# Editing a nanobody against a pentapeptide repeat protein

The starting design is a nanobody whose three binding loops, CDR1 to CDR3, rest against loops near the C-terminal end of the target sequence, from a pentapeptide repeat-containing protein of Neosynechococcus sphagnicola. Every structure and binding outcome here is a prediction, with no measurement behind it.

Target: MLERYAAGERDFSRQQLSGINLSGANLRGAKLAISDLSAADLSYADLRGSDLSGANLNRAKLSQANLQGANLKTANFEGAVLRGANLSQTNLSWATLKAANLFEATLAGAILFETKLSMAVLPDGTCLD

Starting binder: QVQLVESGGGSVQAGGSLRLSCAASGTGEILRYMGWFRQAPGKEREGVAALNVLSGKTYYADSVKGRFTVSLDNAKNTVYLQMNSLKPEDTALYYCAAERLSSRRRFFLENPDYWGQGTQVTVSA

Predicted starting complex, target first:
Amino acid sequence: MLERYAAGERDFSRQQLSGINLSGANLRGAKLAISDLSAADLSYADLRGSDLSGANLNRAKLSQANLQGANLKTANFEGAVLRGANLSQTNLSWATLKAANLFEATLAGAILFETKLSMAVLPDGTCLD
Amino acid sequence: QVQLVESGGGSVQAGGSLRLSCAASGTGEILRYMGWFRQAPGKEREGVAALNVLSGKTYYADSVKGRFTVSLDNAKNTVYLQMNSLKPEDTALYYCAAERLSSRRRFFLENPDYWGQGTQVTVSA
Repeated sequence: MLERYAAGERDFSRQQLSGINLSGANLRGAKLAISDLSAADLSYADLRGSDLSGANLNRAKLSQANLQGANLKTANFEGAVLRGANLSQTNLSWATLKAANLFEATLAGAILFETKLSMAVLPDGTCLD
Repeated sequence: QVQLVESGGGSVQAGGSLRLSCAASGTGEILRYMGWFRQAPGKEREGVAALNVLSGKTYYADSVKGRFTVSLDNAKNTVYLQMNSLKPEDTALYYCAAERLSSRRRFFLENPDYWGQGTQVTVSA
């Protein structure tokens, strides 16, 4: 995957990438719509302006990931670890962040319309019911 | 910490319109409610309009229902109050207010977490 990205490929939509190690990867502008990234390691990845709409990120590791401006509509972040992630200017409409850990994440300008946040850890460390 | 900055206040004749804006800035917090309060001379501060940031549901005081519209631009973190058919009784200092999602308060209009400094609206007969 990363070799194809380095060669200029950007469309990785509908891929089965469960458990993939993409830690620290450059994935700016990557199209990952409807891909299975469950349990993937995206810690420190650069995902600015990427399309993750409808992606399965269940229990993915996204600590310190840069998602600024990403399309996250309908994405599944249930149980994902987003500690210190940059979610500014993202579209999280209809996404689920149930039980996600958002401690110290940045959400300036994020769209949270119909976003599900039950049991999430919020950026200030507060745990929701 | 969230900072709220109001704008758009001013003077208008009865029947006129004004649009208030409130930009929210700050990091690390998710807001549940944004809205508007007002305080007229010699009166207690009262809730005017509010919006649930997550659902888009709106709430209005009976005295402004049908005349005022609250709306939100999520991308700019800005809430607006469109005030139509203004009356002299609408003269007040208008405050933007916000409640954190982490707040356990049940009623936004009782004790918001953050307040703006206020913007004056004056409606002459």

Numbering runs sequentially along each chain, without an antibody scheme. In CDR1, binder Ile30 lies against target Leu107 and Pro123, and binder Glu29 sits near target Asp124. In CDR2, Leu54 touches target Leu112 and pairs backbones with target Glu114. In CDR3, Leu101 meets target Leu122 and Leu128, while Ser102 hydrogen-bonds to target Asp124 and touches target Thr126. Framework Asn74 rests on target Ile111.

Each round edits the parent sequence, meaning the best binder so far.

## Round 1: glycine 26 to tyrosine, serine 102 to glutamine

Q: What do larger side chains in CDR1 and CDR3 do?

A: Computed binding goes down, and the parent sequence stays. Gly26 only grazes target Ala108, whereas Ser102 bonds to target Asp124. Glutamine may be too long for that bond, but no reliable pose emerges to show it.

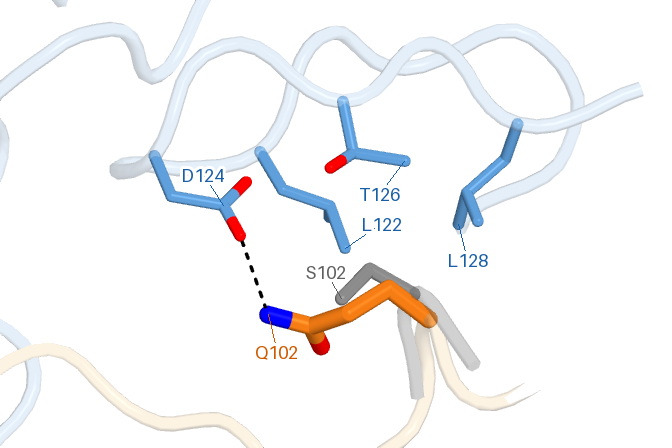
Serine 102 to glutamine, with the old side chain gray, the new one orange, and target Leu122, Asp124, Thr126 and Leu128 blue. Only one of the repeated predictions is pictured each time, with dashes for its possible hydrogen bonds; the text counts only contacts that most of the models share.

## Round 2: leucine 54 to valine, serine 55 to threonine, serine 102 to alanine

Q: How do conservative edits in CDR2 and CDR3 fare?

A: The variant is predicted to bind worse and is dropped. Its placement is uncertain. Valine has less reach toward target Leu112, and alanine has no hydroxyl to offer target Asp124, so either could contribute.

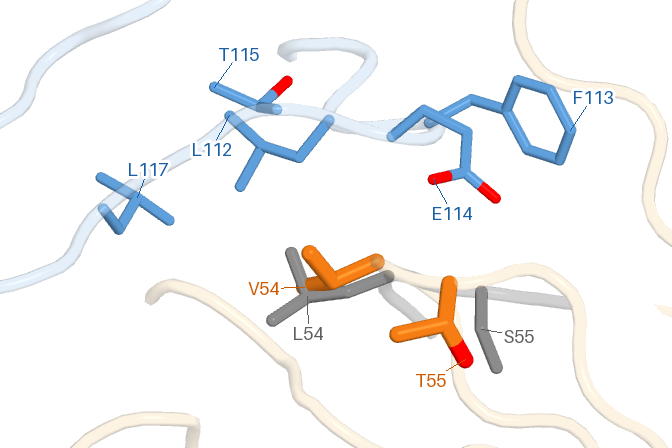
Leucine 54 to valine and serine 55 to threonine, beside target Leu112, Phe113 and Glu114.

## Round 3: serine 55 to tyrosine, arginine 100 to asparagine

Q: What if CDR2 gains a ring and CDR3 gives up a charge?

A: The pair is expected to reduce affinity and is set aside. Ser55 skims target Phe113 and Glu114, and Arg100 skims target Asp124. These faint contacts explain little, and the variant has no dependable pose.

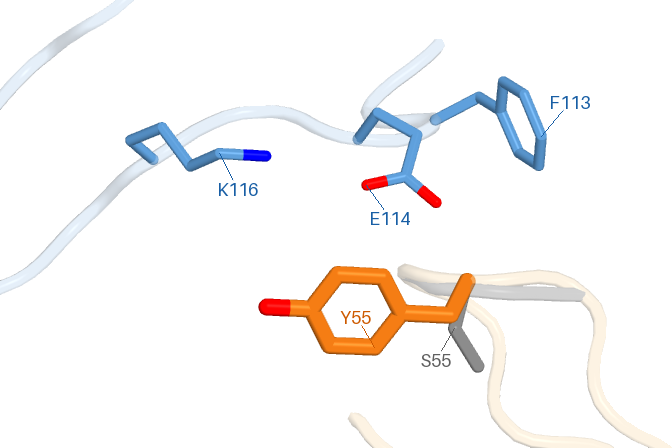
Serine 55 to tyrosine, overlaid on the parent's pose near target Phe113, Glu114 and Lys116.

## Round 4: arginine 100 to glycine

Q: What follows from removing this CDR3 side chain alone?

A: The modelled interface deteriorates, so arginine stays. The variant cannot be placed confidently. Although Arg100 hardly touches target Asp124, its positive charge may suit that acidic neighborhood, which would also fit round 3.

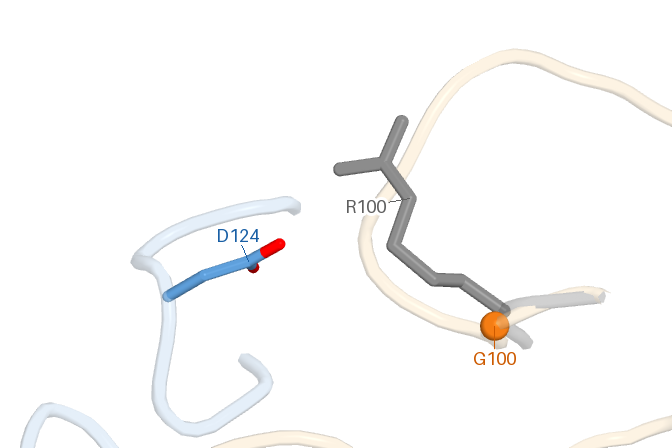
Arginine 100 to glycine, overlaid on the parent's pose near target Asp124.

## Round 5: glycine 56 to tryptophan

Q: What happens when the smallest residue becomes the largest in CDR2?

A: Computed binding goes up sharply, and Trp56 joins the parent sequence. Where glycine merely brushes target Phe113, tryptophan lies against both target Ile111 and Phe113. Covering this hydrophobic patch with a broad ring probably drives the gain. Elsewhere, the backbone of binder Ala75 gains a hydrogen bond to target Gln89, and binder Leu54 loses its packing with target Leu112.

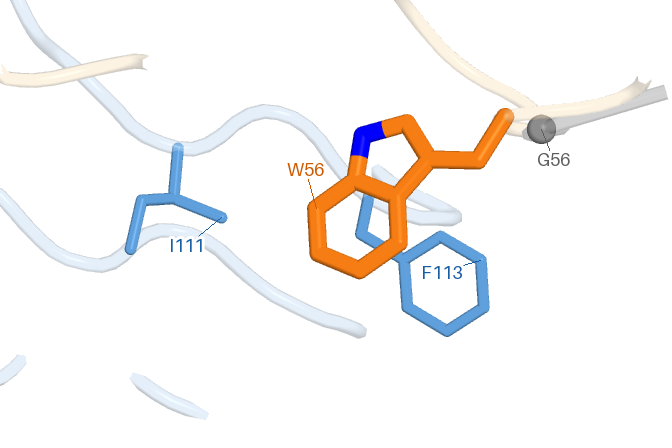
Glycine 56 to tryptophan, with target Ile111 and Phe113.

## Round 6: isoleucine 30 to arginine, leucine 54 to phenylalanine, leucine 101 to tyrosine

Q: How does adding bulk in all three loops turn out?

A: It is predicted to weaken binding greatly and is discarded. No trustworthy pose remains. Ile30 and Leu101 both meet nonpolar target residues, which may accommodate a charge or a larger ring poorly, but no edit is isolated.

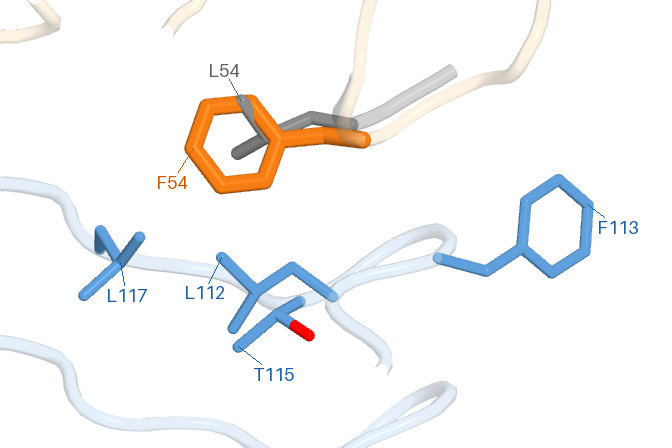
Leucine 54 to phenylalanine, overlaid on the parent's pose near target Leu112, Phe113, Thr115 and Leu117.

## Round 7: valine 53 to isoleucine, serine 103 to arginine

Q: What comes of lengthening side chains in CDR2 and CDR3?

A: The modelled interface improves, and both edits carry forward. Ser103 has no stable partner, but arginine reaches target Cys127 and Asp129 and hydrogen-bonds to that cysteine's backbone. Ile53, like valine, only grazes target Leu112, so arginine seems the likelier contributor, though neither is tested alone. Binder Ser102 gives up its bond to target Asp124 and its packing with target Thr126.

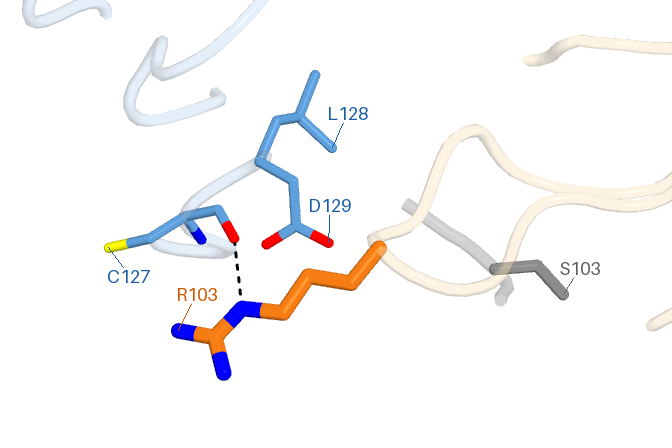
Serine 103 to arginine, with the old binder overlaid on the new pose beside target Cys127, Leu128 and Asp129.

## Round 8: leucine 54 to tyrosine

Q: What does an aromatic ring do here on its own?

A: The design is predicted to bind far worse, so leucine remains. Tyrosine preserves the backbone hydrogen bond with target Glu114 and adds packing against target Leu112 and Leu117. The contacts do not explain the loss: touching more of the target need not help.

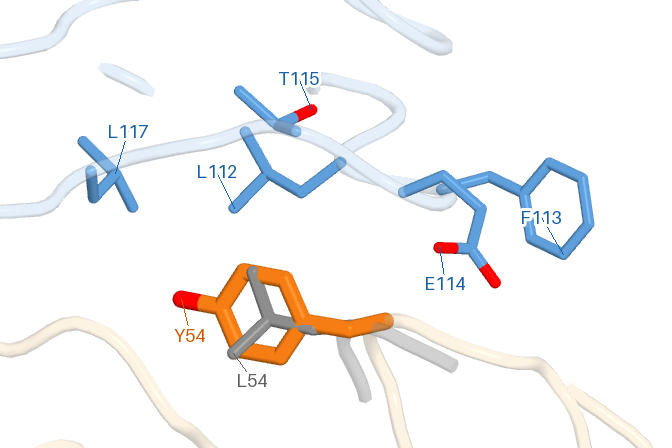
Leucine 54 to tyrosine, among target Leu112, Glu114 and Leu117.

## Round 9: glycine 28 to isoleucine, serine 55 to valine

Q: How do branched hydrophobic residues fare in CDR1 and CDR2?

A: Computed binding goes down steeply, and neither is kept. Ile28 trades glycine's backbone hydrogen bond with target Asp124 for contact with target Pro123. Val55 stays as peripheral as serine, and binder Leu54 regains target Leu112. These shifts leave the cause unclear.

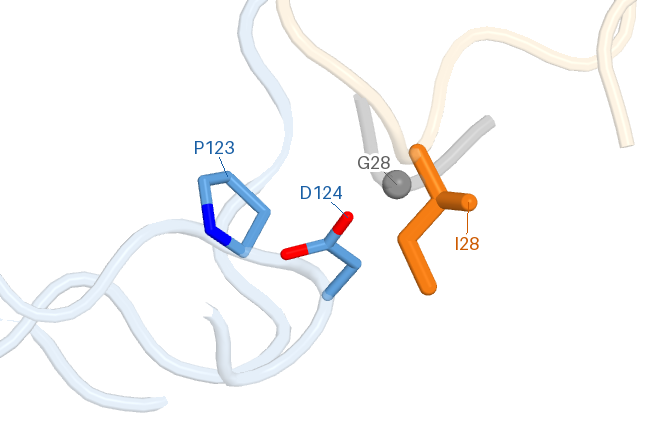
Glycine 28 to isoleucine, by target Pro123 and Asp124.

## Round 10: glycine 28 to aspartate, arginine 103 to glycine

Q: What if the binder becomes more negative?

A: The modelled interface deteriorates severely, and the parent sequence stands. Asp28 loses the backbone bond with target Asp124, while Gly103 loses arginine's hold on target Cys127 and Asp129. Both losses may count, as may repulsion from this acidic stretch.

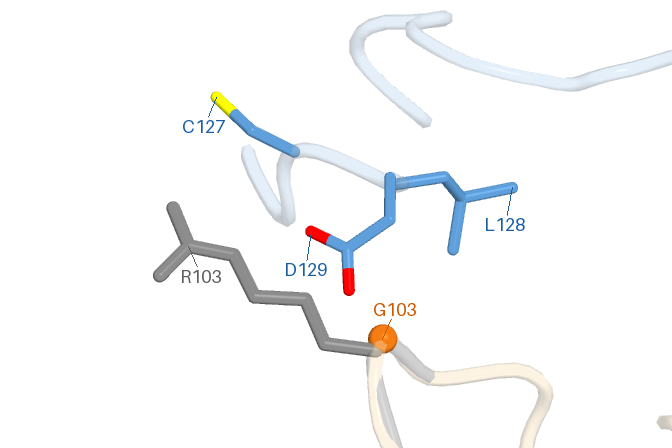
Arginine 103 to glycine, near target Cys127, Leu128 and Asp129.

## Round 11: glycine 28 to glutamate, isoleucine 30 to valine, serine 55 to phenylalanine

Q: How do an acid and a shorter branch in CDR1 combine with a CDR2 ring?

A: They are expected to reduce affinity greatly and are left behind. The pose is unresolved. Glutamate would add negative charge near target Asp124, a plausible penalty that cannot be separated from the other edits.

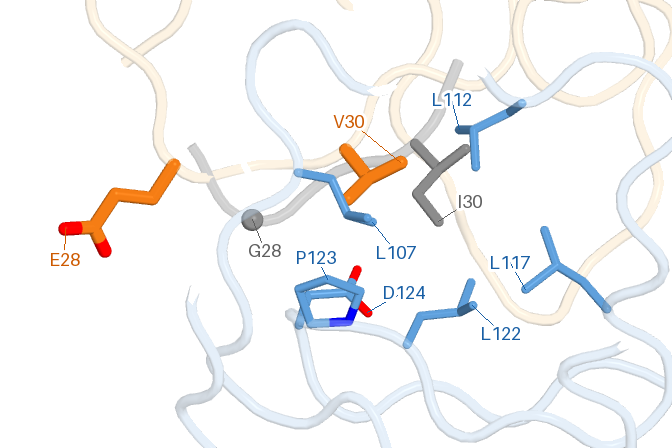
Isoleucine 30 to valine and glycine 28 to glutamate, with target Leu107, Pro123 and Asp124.

## Round 12: glycine 28 to asparagine, glutamate 29 to threonine, isoleucine 30 to valine

Q: What does rewriting three neighbors in CDR1 do?

A: It is predicted to strengthen binding, and all three enter the parent sequence. Thr29 removes a negative charge beside target Asp124, probably easing repulsion. Asn28 exchanges the backbone bond with that aspartate for packing against target Pro123, and Val30 keeps target Pro123 while releasing target Leu107. Framework Asn77 gains a hydrogen bond to the backbone of target Gly109. The credit belongs to the combination.

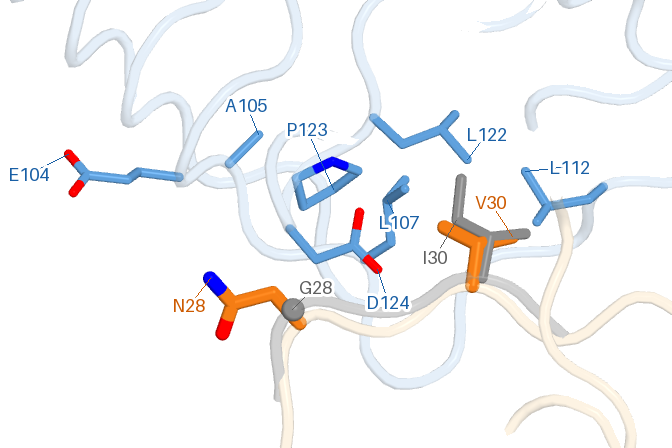
Isoleucine 30 to valine and glycine 28 to asparagine, with target Leu107, Pro123 and Asp124.

## Round 13: isoleucine 53 to leucine, leucine 101 to tryptophan

Q: What about an isomer in CDR2 and a large ring in CDR3?

A: This variant is predicted to bind much worse and is dropped. It has no convincing pose. Leu101 fits against target Leu122 and Leu128, and tryptophan, like tyrosine earlier, may be too bulky there, although both come with other edits.

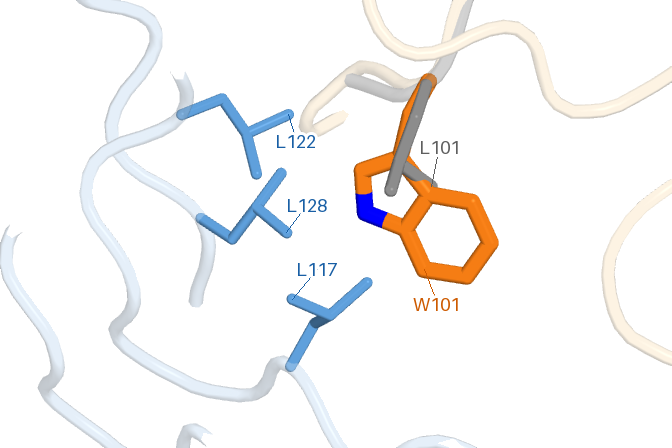
Leucine 101 to tryptophan, beside target Leu117, Leu122 and Leu128.

## Round 14: serine 55 to proline, serine 102 to aspartate

Q: What happens when two lightly engaged serines are replaced?

A: Computed binding goes far down, and both serines stay. Without a reliable pose, the reasons are tentative: proline could distort the CDR2 backbone beside its bond to target Glu114, and aspartate brings negative charge toward an acidic surface.

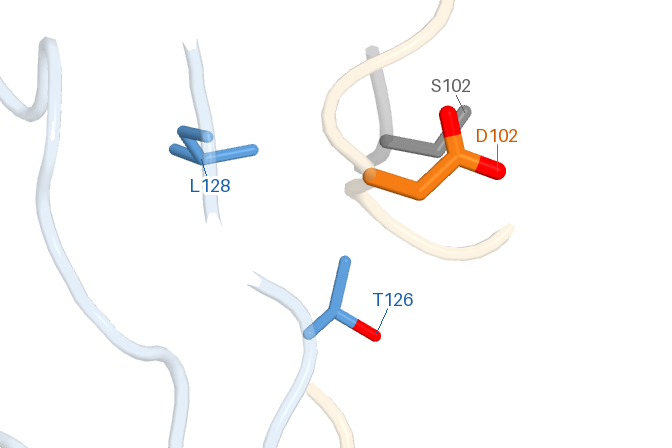
Serine 102 to aspartate, near target Thr126 and Leu128.

## Round 15: isoleucine 53 to threonine, leucine 54 to aspartate, serine 102 to asparagine

Q: How does a more polar CDR2 fare alongside an amide in CDR3?

A: The set is predicted to weaken binding substantially and is not adopted. Its placement is unsettled. Aspartate may be ill suited beside target Leu112 and Glu114, one hydrophobic and the other acidic, though the other edits could contribute.

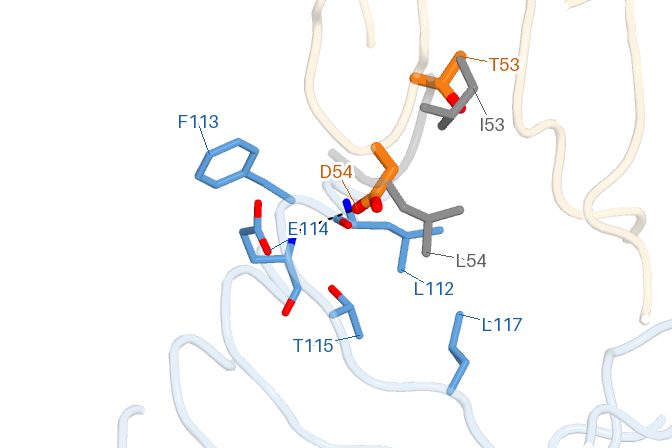
Leucine 54 to aspartate and isoleucine 53 to threonine, by target Leu112, Phe113 and Glu114.

## Round 16: asparagine 28 to arginine, serine 102 to threonine

Q: What do a positive charge in CDR1 and an extra methyl in CDR3 do?

A: Computed binding is about level, so the parent sequence is retained. Arg28 keeps target Pro123, touches target Glu104 and bonds to its backbone, and restores the backbone bond with target Asp124. Thr102, like serine, skims target Thr126 and Leu128. The added contacts bring no evident gain.

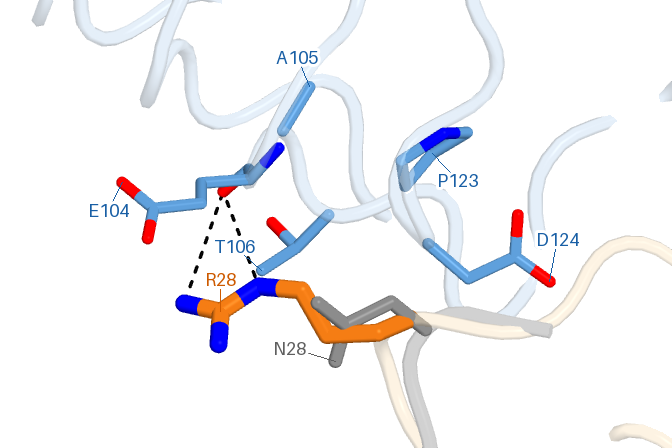
Asparagine 28 to arginine, with target Glu104, Pro123 and Asp124.

## The resulting design

The best design overall is: QVQLVESGGGSVQAGGSLRLSCAASGTNTVLRYMGWFRQAPGKEREGVAALNILSWKTYYADSVKGRFTVSLDNAKNTVYLQMNSLKPEDTALYYCAAERLSRRRRFFLENPDYWGQGTQVTVSA

It carries Asn28, Thr29, Val30, Ile53, Trp56 and Arg103 from rounds 5, 7 and 12. It has a confidently modelled interface and is predicted to bind far better than the start.

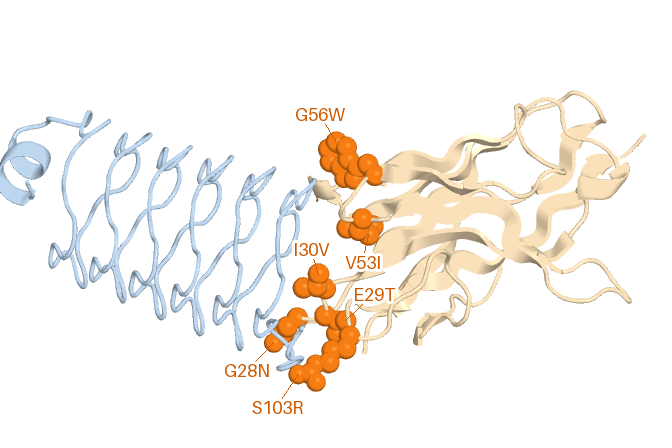
The whole final complex, with the target pale blue, the binder pale orange and side chains that differ from the start as orange spheres.

## What this target wants from a binder

The predictions favor a broad aromatic side chain at binder position 56, covering target Ile111 and Phe113. They favor keeping leucine at 54, whose backbone pairs with target Glu114, and at 101, against target Leu122 and Leu128. Framework Asn74 and Asn77 add contacts with target Ile111 and Gly109.

In CDR1, modest neutral residues suit the area around target Pro123 and Asp124, though arginine appears tolerated at 28. In CDR3, long positive side chains are favored: in the final model, Arg100 hydrogen-bonds to target Thr126, Arg103 bonds to the backbone of target Cys127, and Arg105 forms a salt bridge with target Asp129.

The clearest things to avoid in the binder are tyrosine at 54 and glycine at 100, each predicted to weaken binding alone. Acids at 28 or 102, aromatic rings at 101 and replacements for Ser55 also look unfavorable, though that evidence comes only from combined edits.